A binder for this site faces a problem of mixed chemistry. Where a short stretch of β-sheet meets neighbouring helices, the surface offers aromatic and aliphatic side chains to bury, but these lie among acidic residues and polar backbone groups that are costly to strip of water. The target is a helix-turn-helix type 11 domain-containing protein from a Chlamydiia bacterium, possibly just one domain of it.

Target sequence: MQEHPFHLQELFKKGPKVTLTDQEIADALGISVECVRRYRKQDVEQGFIFVDEAHSSYYLSPIGFERVQDLRIRYYRIFS

Starting binder, a 76-residue minibinder: MSERLEELLRLAERKARRQSPEAVRAVREVVRKIESGKASPHEALWAAARAAKLIPSLSRREKIKLYAAIFKEVLQ

Nothing here is measured in a laboratory: structures and outcomes alike are computed. The binder meets the target with its third and fourth helices. Each candidate is made from, and compared with, the best design so far, called the parent sequence.

## Candidate 1: P41M and L54K

In a word, the prediction for P41M with L54K is better. Both lie in helix 3. Met41 rests against the target's Tyr59, as proline did, while position 54 makes no lasting contact either way. A flexible methionine may fit the ring more closely, or lysine may suit a solvent-facing position, but the two effects cannot be separated. Both substitutions enter the parent sequence.

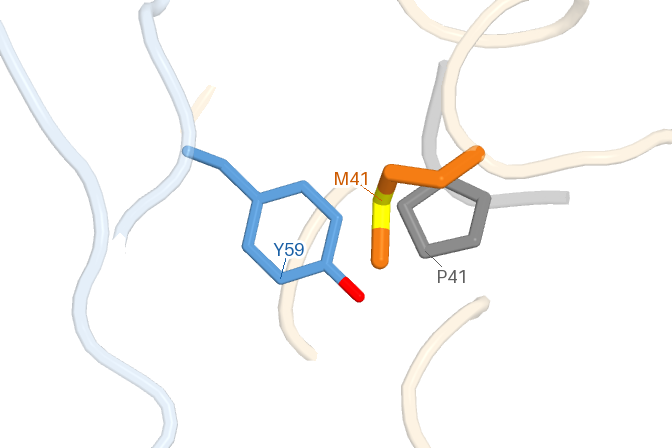
P41M beside the target's Tyr59, with the old side chain in gray, the new one in orange and target residues in blue. Here and below, any dashes link polar atoms that lie close in one sampled model; the text counts only contacts that most of the models share.

## Candidate 2: V30L

For V30L, the computed binding is essentially unaltered. This helix 2 position has no steady contact with the target as valine or leucine, so the extra carbon adds nothing to the interface. The parent sequence stands.

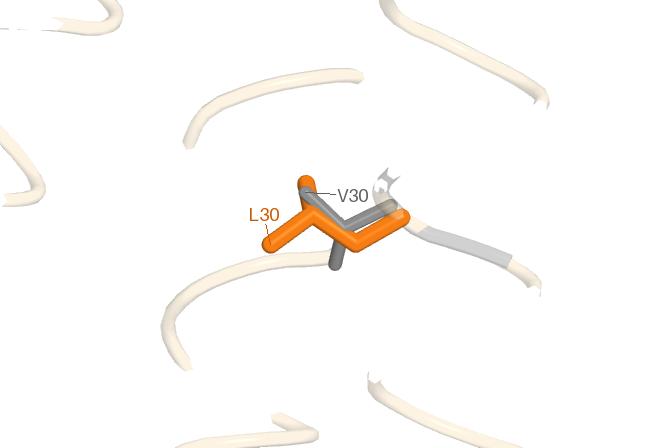
V30L, with no target residue near enough to draw.

## Candidate 3: L45Y and F71Y

With L45Y and F71Y, the binder is predicted to be far looser than its parent. In the parent, Leu45 of helix 3 lies against the target's Phe50 and Pro62, while Phe71 of helix 4 covers the target's strand residues Phe50, Val51 and Tyr59. The candidate has no reliable placement and is dropped. Burying hydroxyl groups may be the cost, though either tyrosine could be responsible.

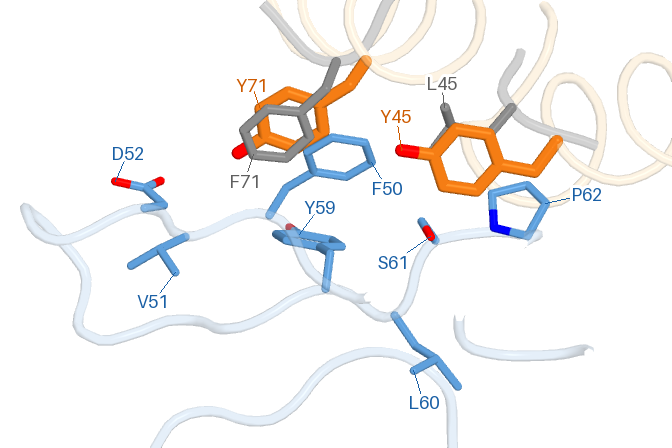
F71Y and L45Y with target residues including Phe50, Val51, Tyr59 and Pro62.

## Candidate 4: Y67F and L75W

As modelled, Y67F with L75W appears to leave the binder far worse at binding. In the parent's helix 4, Tyr67 touches the target's Phe50, Pro62 and Ile63, and Leu75 touches its Asp52. One substitution removes a hydroxyl and the other adds a bulky indole. No dependable complex emerges to show which matters, and the pair is discarded.

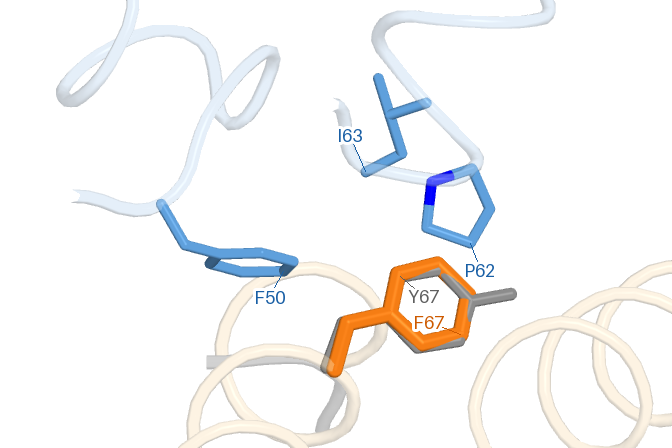
Y67F with the target's Phe50, Pro62 and Ile63.

## Candidate 5: I64L and F71M

The forecast for I64L with F71M is much worse. The parent's Ile64, in helix 4, sits against the target's Gly47 and Ile63. Leucine shifts the branch point there, while methionine replaces the flat ring at 71 with a flexible chain. The binder's position becomes uncertain, which suggests that hydrophobicity alone is insufficient at one or both sites. Neither is kept.

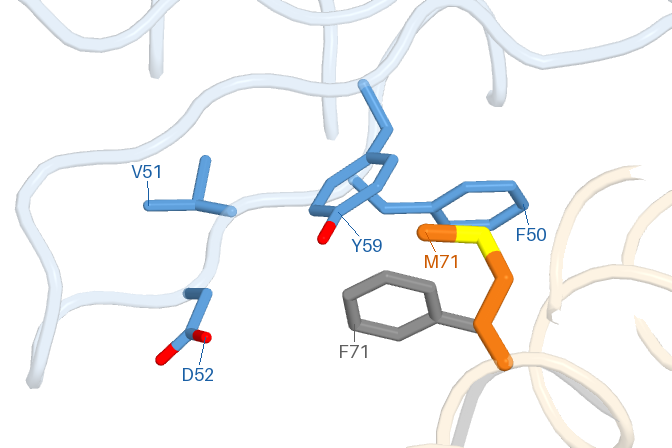
F71M, overlaid on the parent's pose, with the target's Phe50, Val51, Asp52 and Tyr59.

## Candidate 6: Q19E and L45I

Binding is computed to be about the same with Q19E and L45I. Position 19, in helix 1, stays out of the interface. Ile45 keeps leucine's contacts with the target's Phe50 and Pro62, and the binder's Phe71 now also reaches the target's Asp52. Exchanging aliphatic isomers at 45 seems to matter little, and the parent remains.

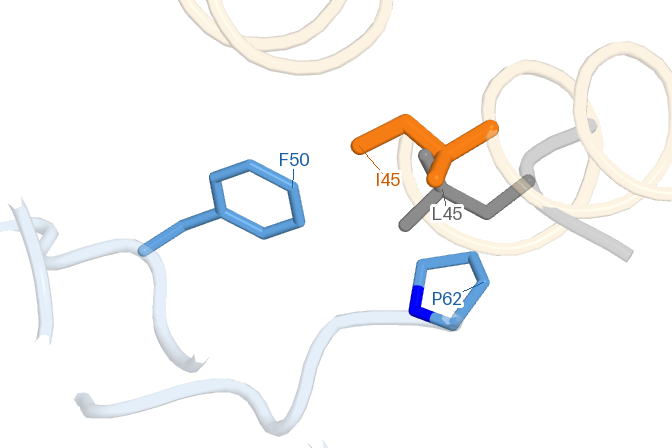
L45I with the target's Phe50 and Pro62.

## Candidate 7: Q19S

Q19S is predicted to bind on a par with the parent. Serine, like glutamine and glutamate here, finds no steady partner on the target, so it is not adopted.

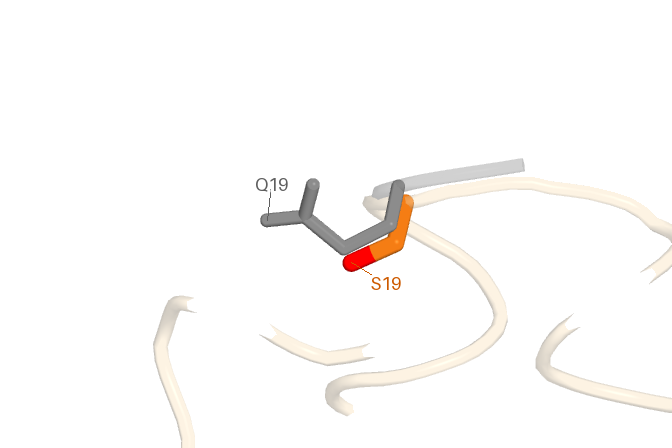
Q19S, with no target residue within drawing range.

## Candidate 8: L45F and K65E

In the calculation, L45F with K65E leaves the binder far better at binding. Phe45 retains the target's Phe50 and Pro62 and extends to its Ser61. The binder's Ala68 now meets target Phe50 and its Phe71 meets Asp52, while its Trp46 loses Pro62.

A broad ring plausibly fills this nonpolar patch better than leucine. Position 65, in helix 4, has no steady target contact before or after, but its charge reversal could still contribute. Both substitutions are carried forward.

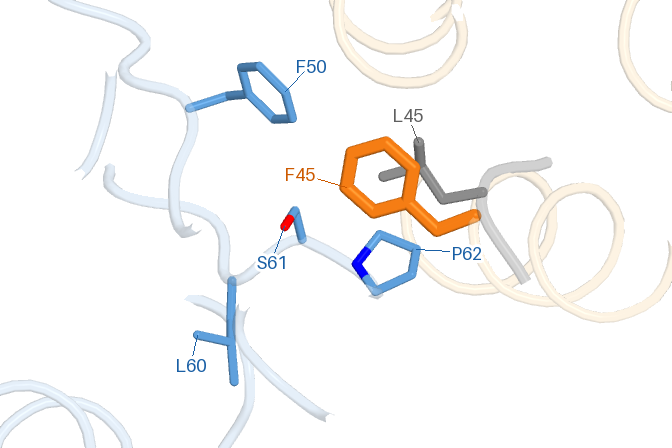
L45F with the target's Phe50, Leu60, Ser61 and Pro62.

## Candidate 9: A49P and F71W

Put briefly, A49P with F71W is predicted to be far worse. The parent's Ala49 touches the target's Pro62 from within helix 3, where proline would remove a backbone hydrogen bond. Tryptophan enlarges the ring lying on the target's strands. Either could explain the lack of a trustworthy pose, and both are dropped.

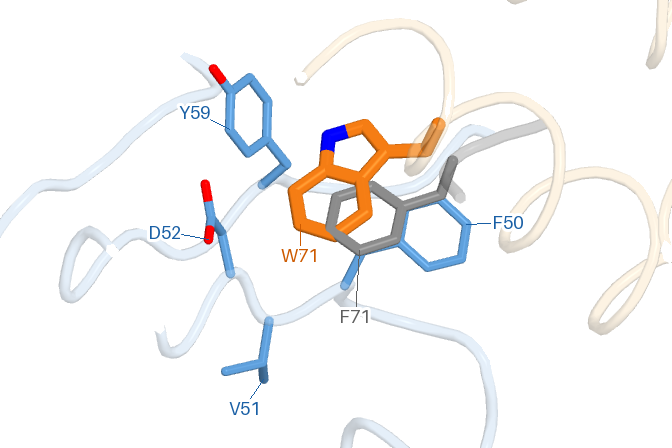
F71W with the target's Phe50, Val51, Asp52 and Tyr59.

## Candidate 10: F71L

For F71L alone, computed binding is weaker. Leucine holds the target's Phe50 and Tyr59 but gives up Val51 and Asp52. The binder's Phe45 also loses target Ser61 and its Leu75 loses Asp52, although its Met41 gains Pro16. The smaller side chain apparently cannot span the patch, so Phe71 stays.

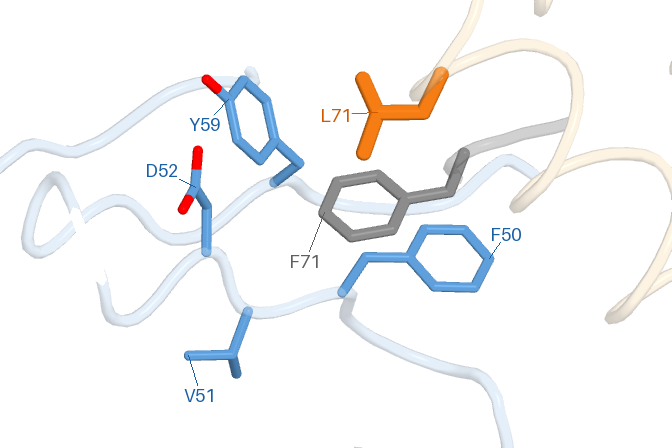
F71L with the target's Phe50, Val51, Asp52 and Tyr59.

## Candidate 11: R60E and F71L

R60E with F71L is expected to bind far more loosely than the parent, and no convincing complex forms. The parent's Arg60, in helix 4, hydrogen-bonds to the backbone of the target's Gln46, and glutamate cannot replace it as a donor. The drop exceeds that for F71L alone, suggesting that arginine matters, at least with leucine at 71. The parent is retained.

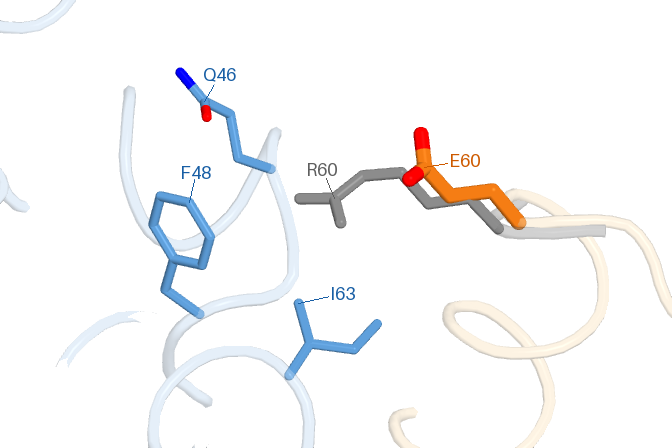
R60E, overlaid on the parent's pose, with the target's Gln46, Phe48 and Ile63.

## Candidate 12: M41V and A49D

As modelled, M41V with A49D makes binding no better or worse. Val41 still touches the target's Tyr59. Asp49 keeps target Pro62 but brings a negative charge near Glu66. Meanwhile the binder's His42 gains contacts with the target's Pro16 and Tyr59 and a hydrogen bond to its Leu60 backbone. These gains may offset some repulsion, and the parent is unchanged.

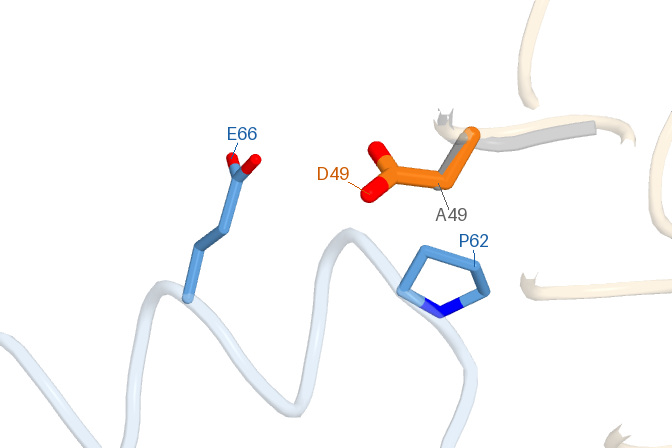
A49D with the target's Pro62 and Glu66.

## Candidate 13: F71Y

The computed verdict on F71Y alone is far worse. Tyrosine keeps the target's Phe50 and Tyr59, but exchanges packing against Val51 and Asp52 for hydrogen bonds to their backbone. Those bonds may not repay the cost of dehydrating the hydroxyl and disturbing the ring's fit. This substitution could by itself account for candidate 3, and it is rejected.

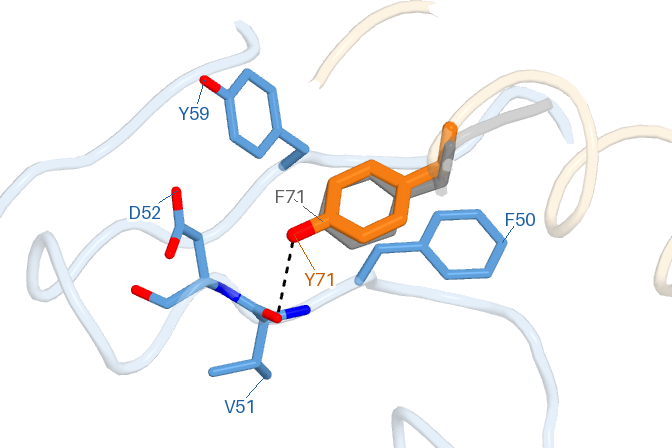
F71Y with the target's Phe50, Val51, Asp52 and Tyr59.

## Candidate 14: A49R and Y67H

Computed binding is roughly unaltered by A49R with Y67H. Arg49 keeps the target's Pro62 and forms a salt bridge with its Glu66, while His67 preserves tyrosine's contacts. The binder's Trp46 regains target Pro62, its Arg60 adds a hydrogen bond to Gln46, and its Ile64 trades Ile63 for Gln46.

With neither charge at 49 shifting the outcome, this position seems tolerant, although an accompanying substitution could mask an effect each time. The pair is not kept.

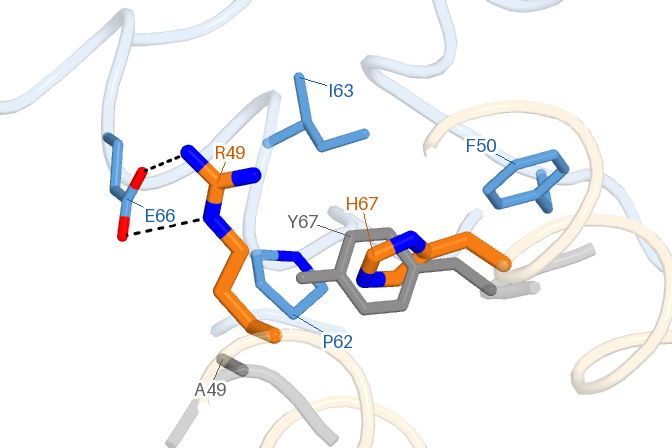
Y67H and A49R with the target's Phe50, Pro62, Ile63 and Glu66.

## Candidate 15: F71W

With F71W alone, predicted binding is far looser than the parent's. Tryptophan touches the same target residues as phenylalanine, and the binder's Phe45 and the backbone of its His42 even gain contacts with target Tyr59. The contacts do not explain the loss, though the larger ring may fit awkwardly. Phe71 remains.

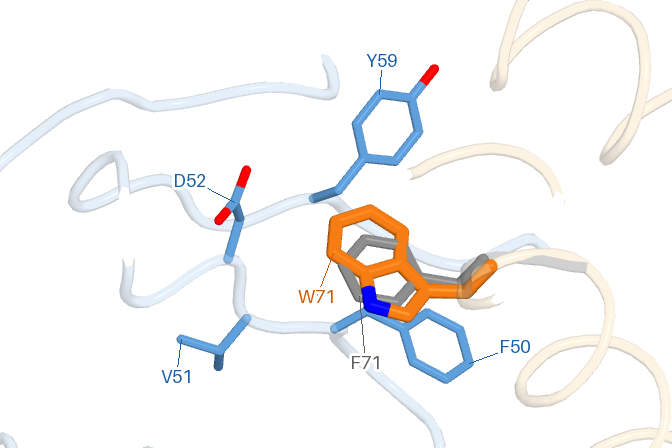
F71W with the target's Phe50, Val51, Asp52 and Tyr59.

## Candidate 16: Y67L and A68F

In the calculation, Y67L with A68F leaves binding far worse, with no credible pose. Both helix 4 positions touch the target's Phe50 in the parent. Losing the ring at 67 could leave a gap, and adding one at 68 could crowd a close approach. Neither is carried forward.

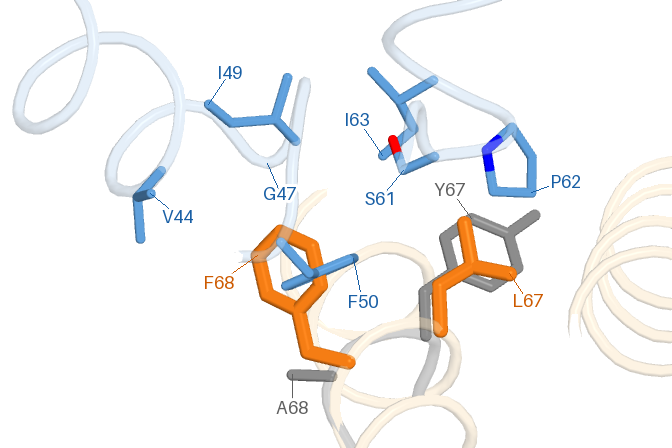
Y67L and A68F, overlaid on the parent's pose, with target residues including Gly47, Phe50, Pro62 and Ile63.

## Candidate 17: Y67F

For Y67F alone, the one-word prediction is better. Phenylalanine keeps the target's Phe50, Pro62 and Ile63, and the binder's Ile64 gains target Gln46. The ring probably does the useful work among these nonpolar neighbours, with the hydroxyl unneeded. This casts suspicion on L75W in candidate 4, although that parent differed. Phe67 joins the parent sequence.

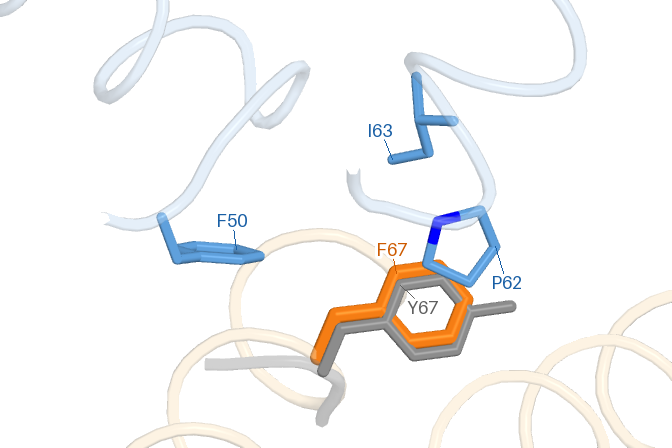
Y67F with the target's Phe50, Pro62 and Ile63.

## Candidate 18: R60K and F71L

Much weaker binding is computed for R60K with F71L, and the placement is unreliable. Lysine conserves the charge but may not reproduce arginine's hydrogen bond to the target's Gln46 backbone. Since F71L already carries a predicted penalty, lysine's share is uncertain. The parent stands.

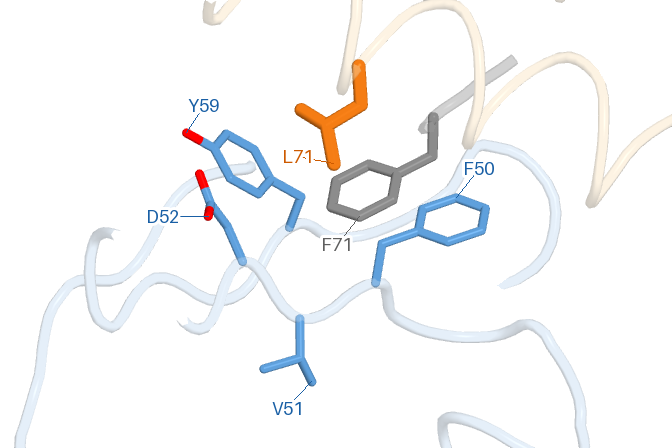
F71L with the target's Phe50, Val51, Asp52 and Tyr59.

## Candidate 19: I64K and F71L

I64K with F71L is predicted to be far looser than the parent, again without a dependable pose. The parent's Ile64 nestles against the target's Gln46 and Gly47, where lysine may bury a charge. That could compound the loss of the ring at 71, and both substitutions are discarded.

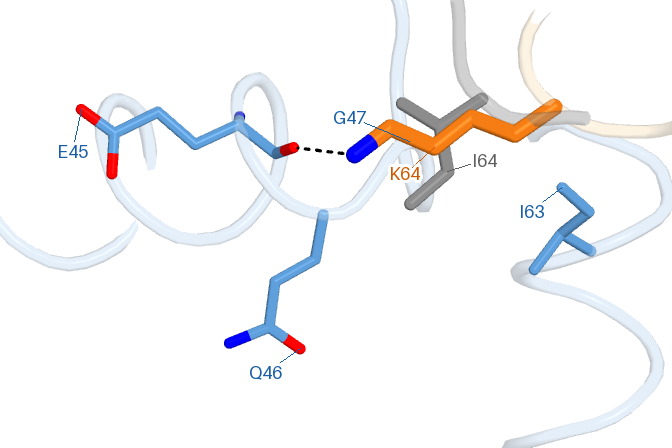
I64K with the target's Glu45, Gln46, Gly47 and Ile63.

## What this target asks of a binder

The best design is candidate 17, which carries P41M, L45F, L54K, K65E and Y67F. It is predicted to bind far better than the start, with a confidently modelled interface.

Final sequence: MSERLEELLRLAERKARRQSPEAVRAVREVVRKIESGKASMHEAFWAAARAAKKIPSLSRREKIELFAAIFKEVLQ

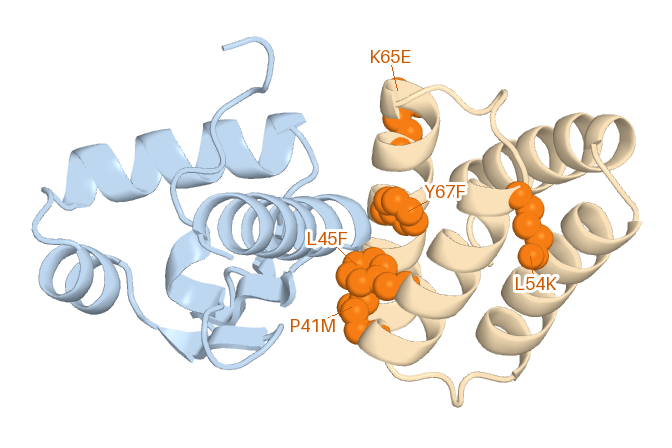
The final complex, with the target in pale blue, the binder in pale orange and side chains that differ from the start as orange spheres.

The predictions favor phenylalanines at binder positions 45, 67 and 71, gathered around the target's Phe50 and neighbouring Pro62 and Tyr59. Position 71 looks strictest, since leucine, tyrosine and tryptophan each do worse alone. Phe67 outperforms tyrosine directly, while the evidence for Phe45 comes from a paired substitution.

Around this core, the modelled interface uses nonpolar side chains at binder positions 41, 46, 64 and 75, a small one at 68, and Arg60 as a donor to the target's Gln46 backbone. The binder's Lys53 also forms a salt bridge with target Glu66, though its value is untested. Binder positions 19 and 30 appear tolerant, as does 49 toward either charge.

The predictions argue against resizing or hydroxylating the ring at 71. More tentatively, because these come only in pairs, they disfavor bulk at 68 or 75, proline at 49, charge at 64 and replacing Arg60. Here a close nonpolar fit appears to count for more than added hydrogen bonds.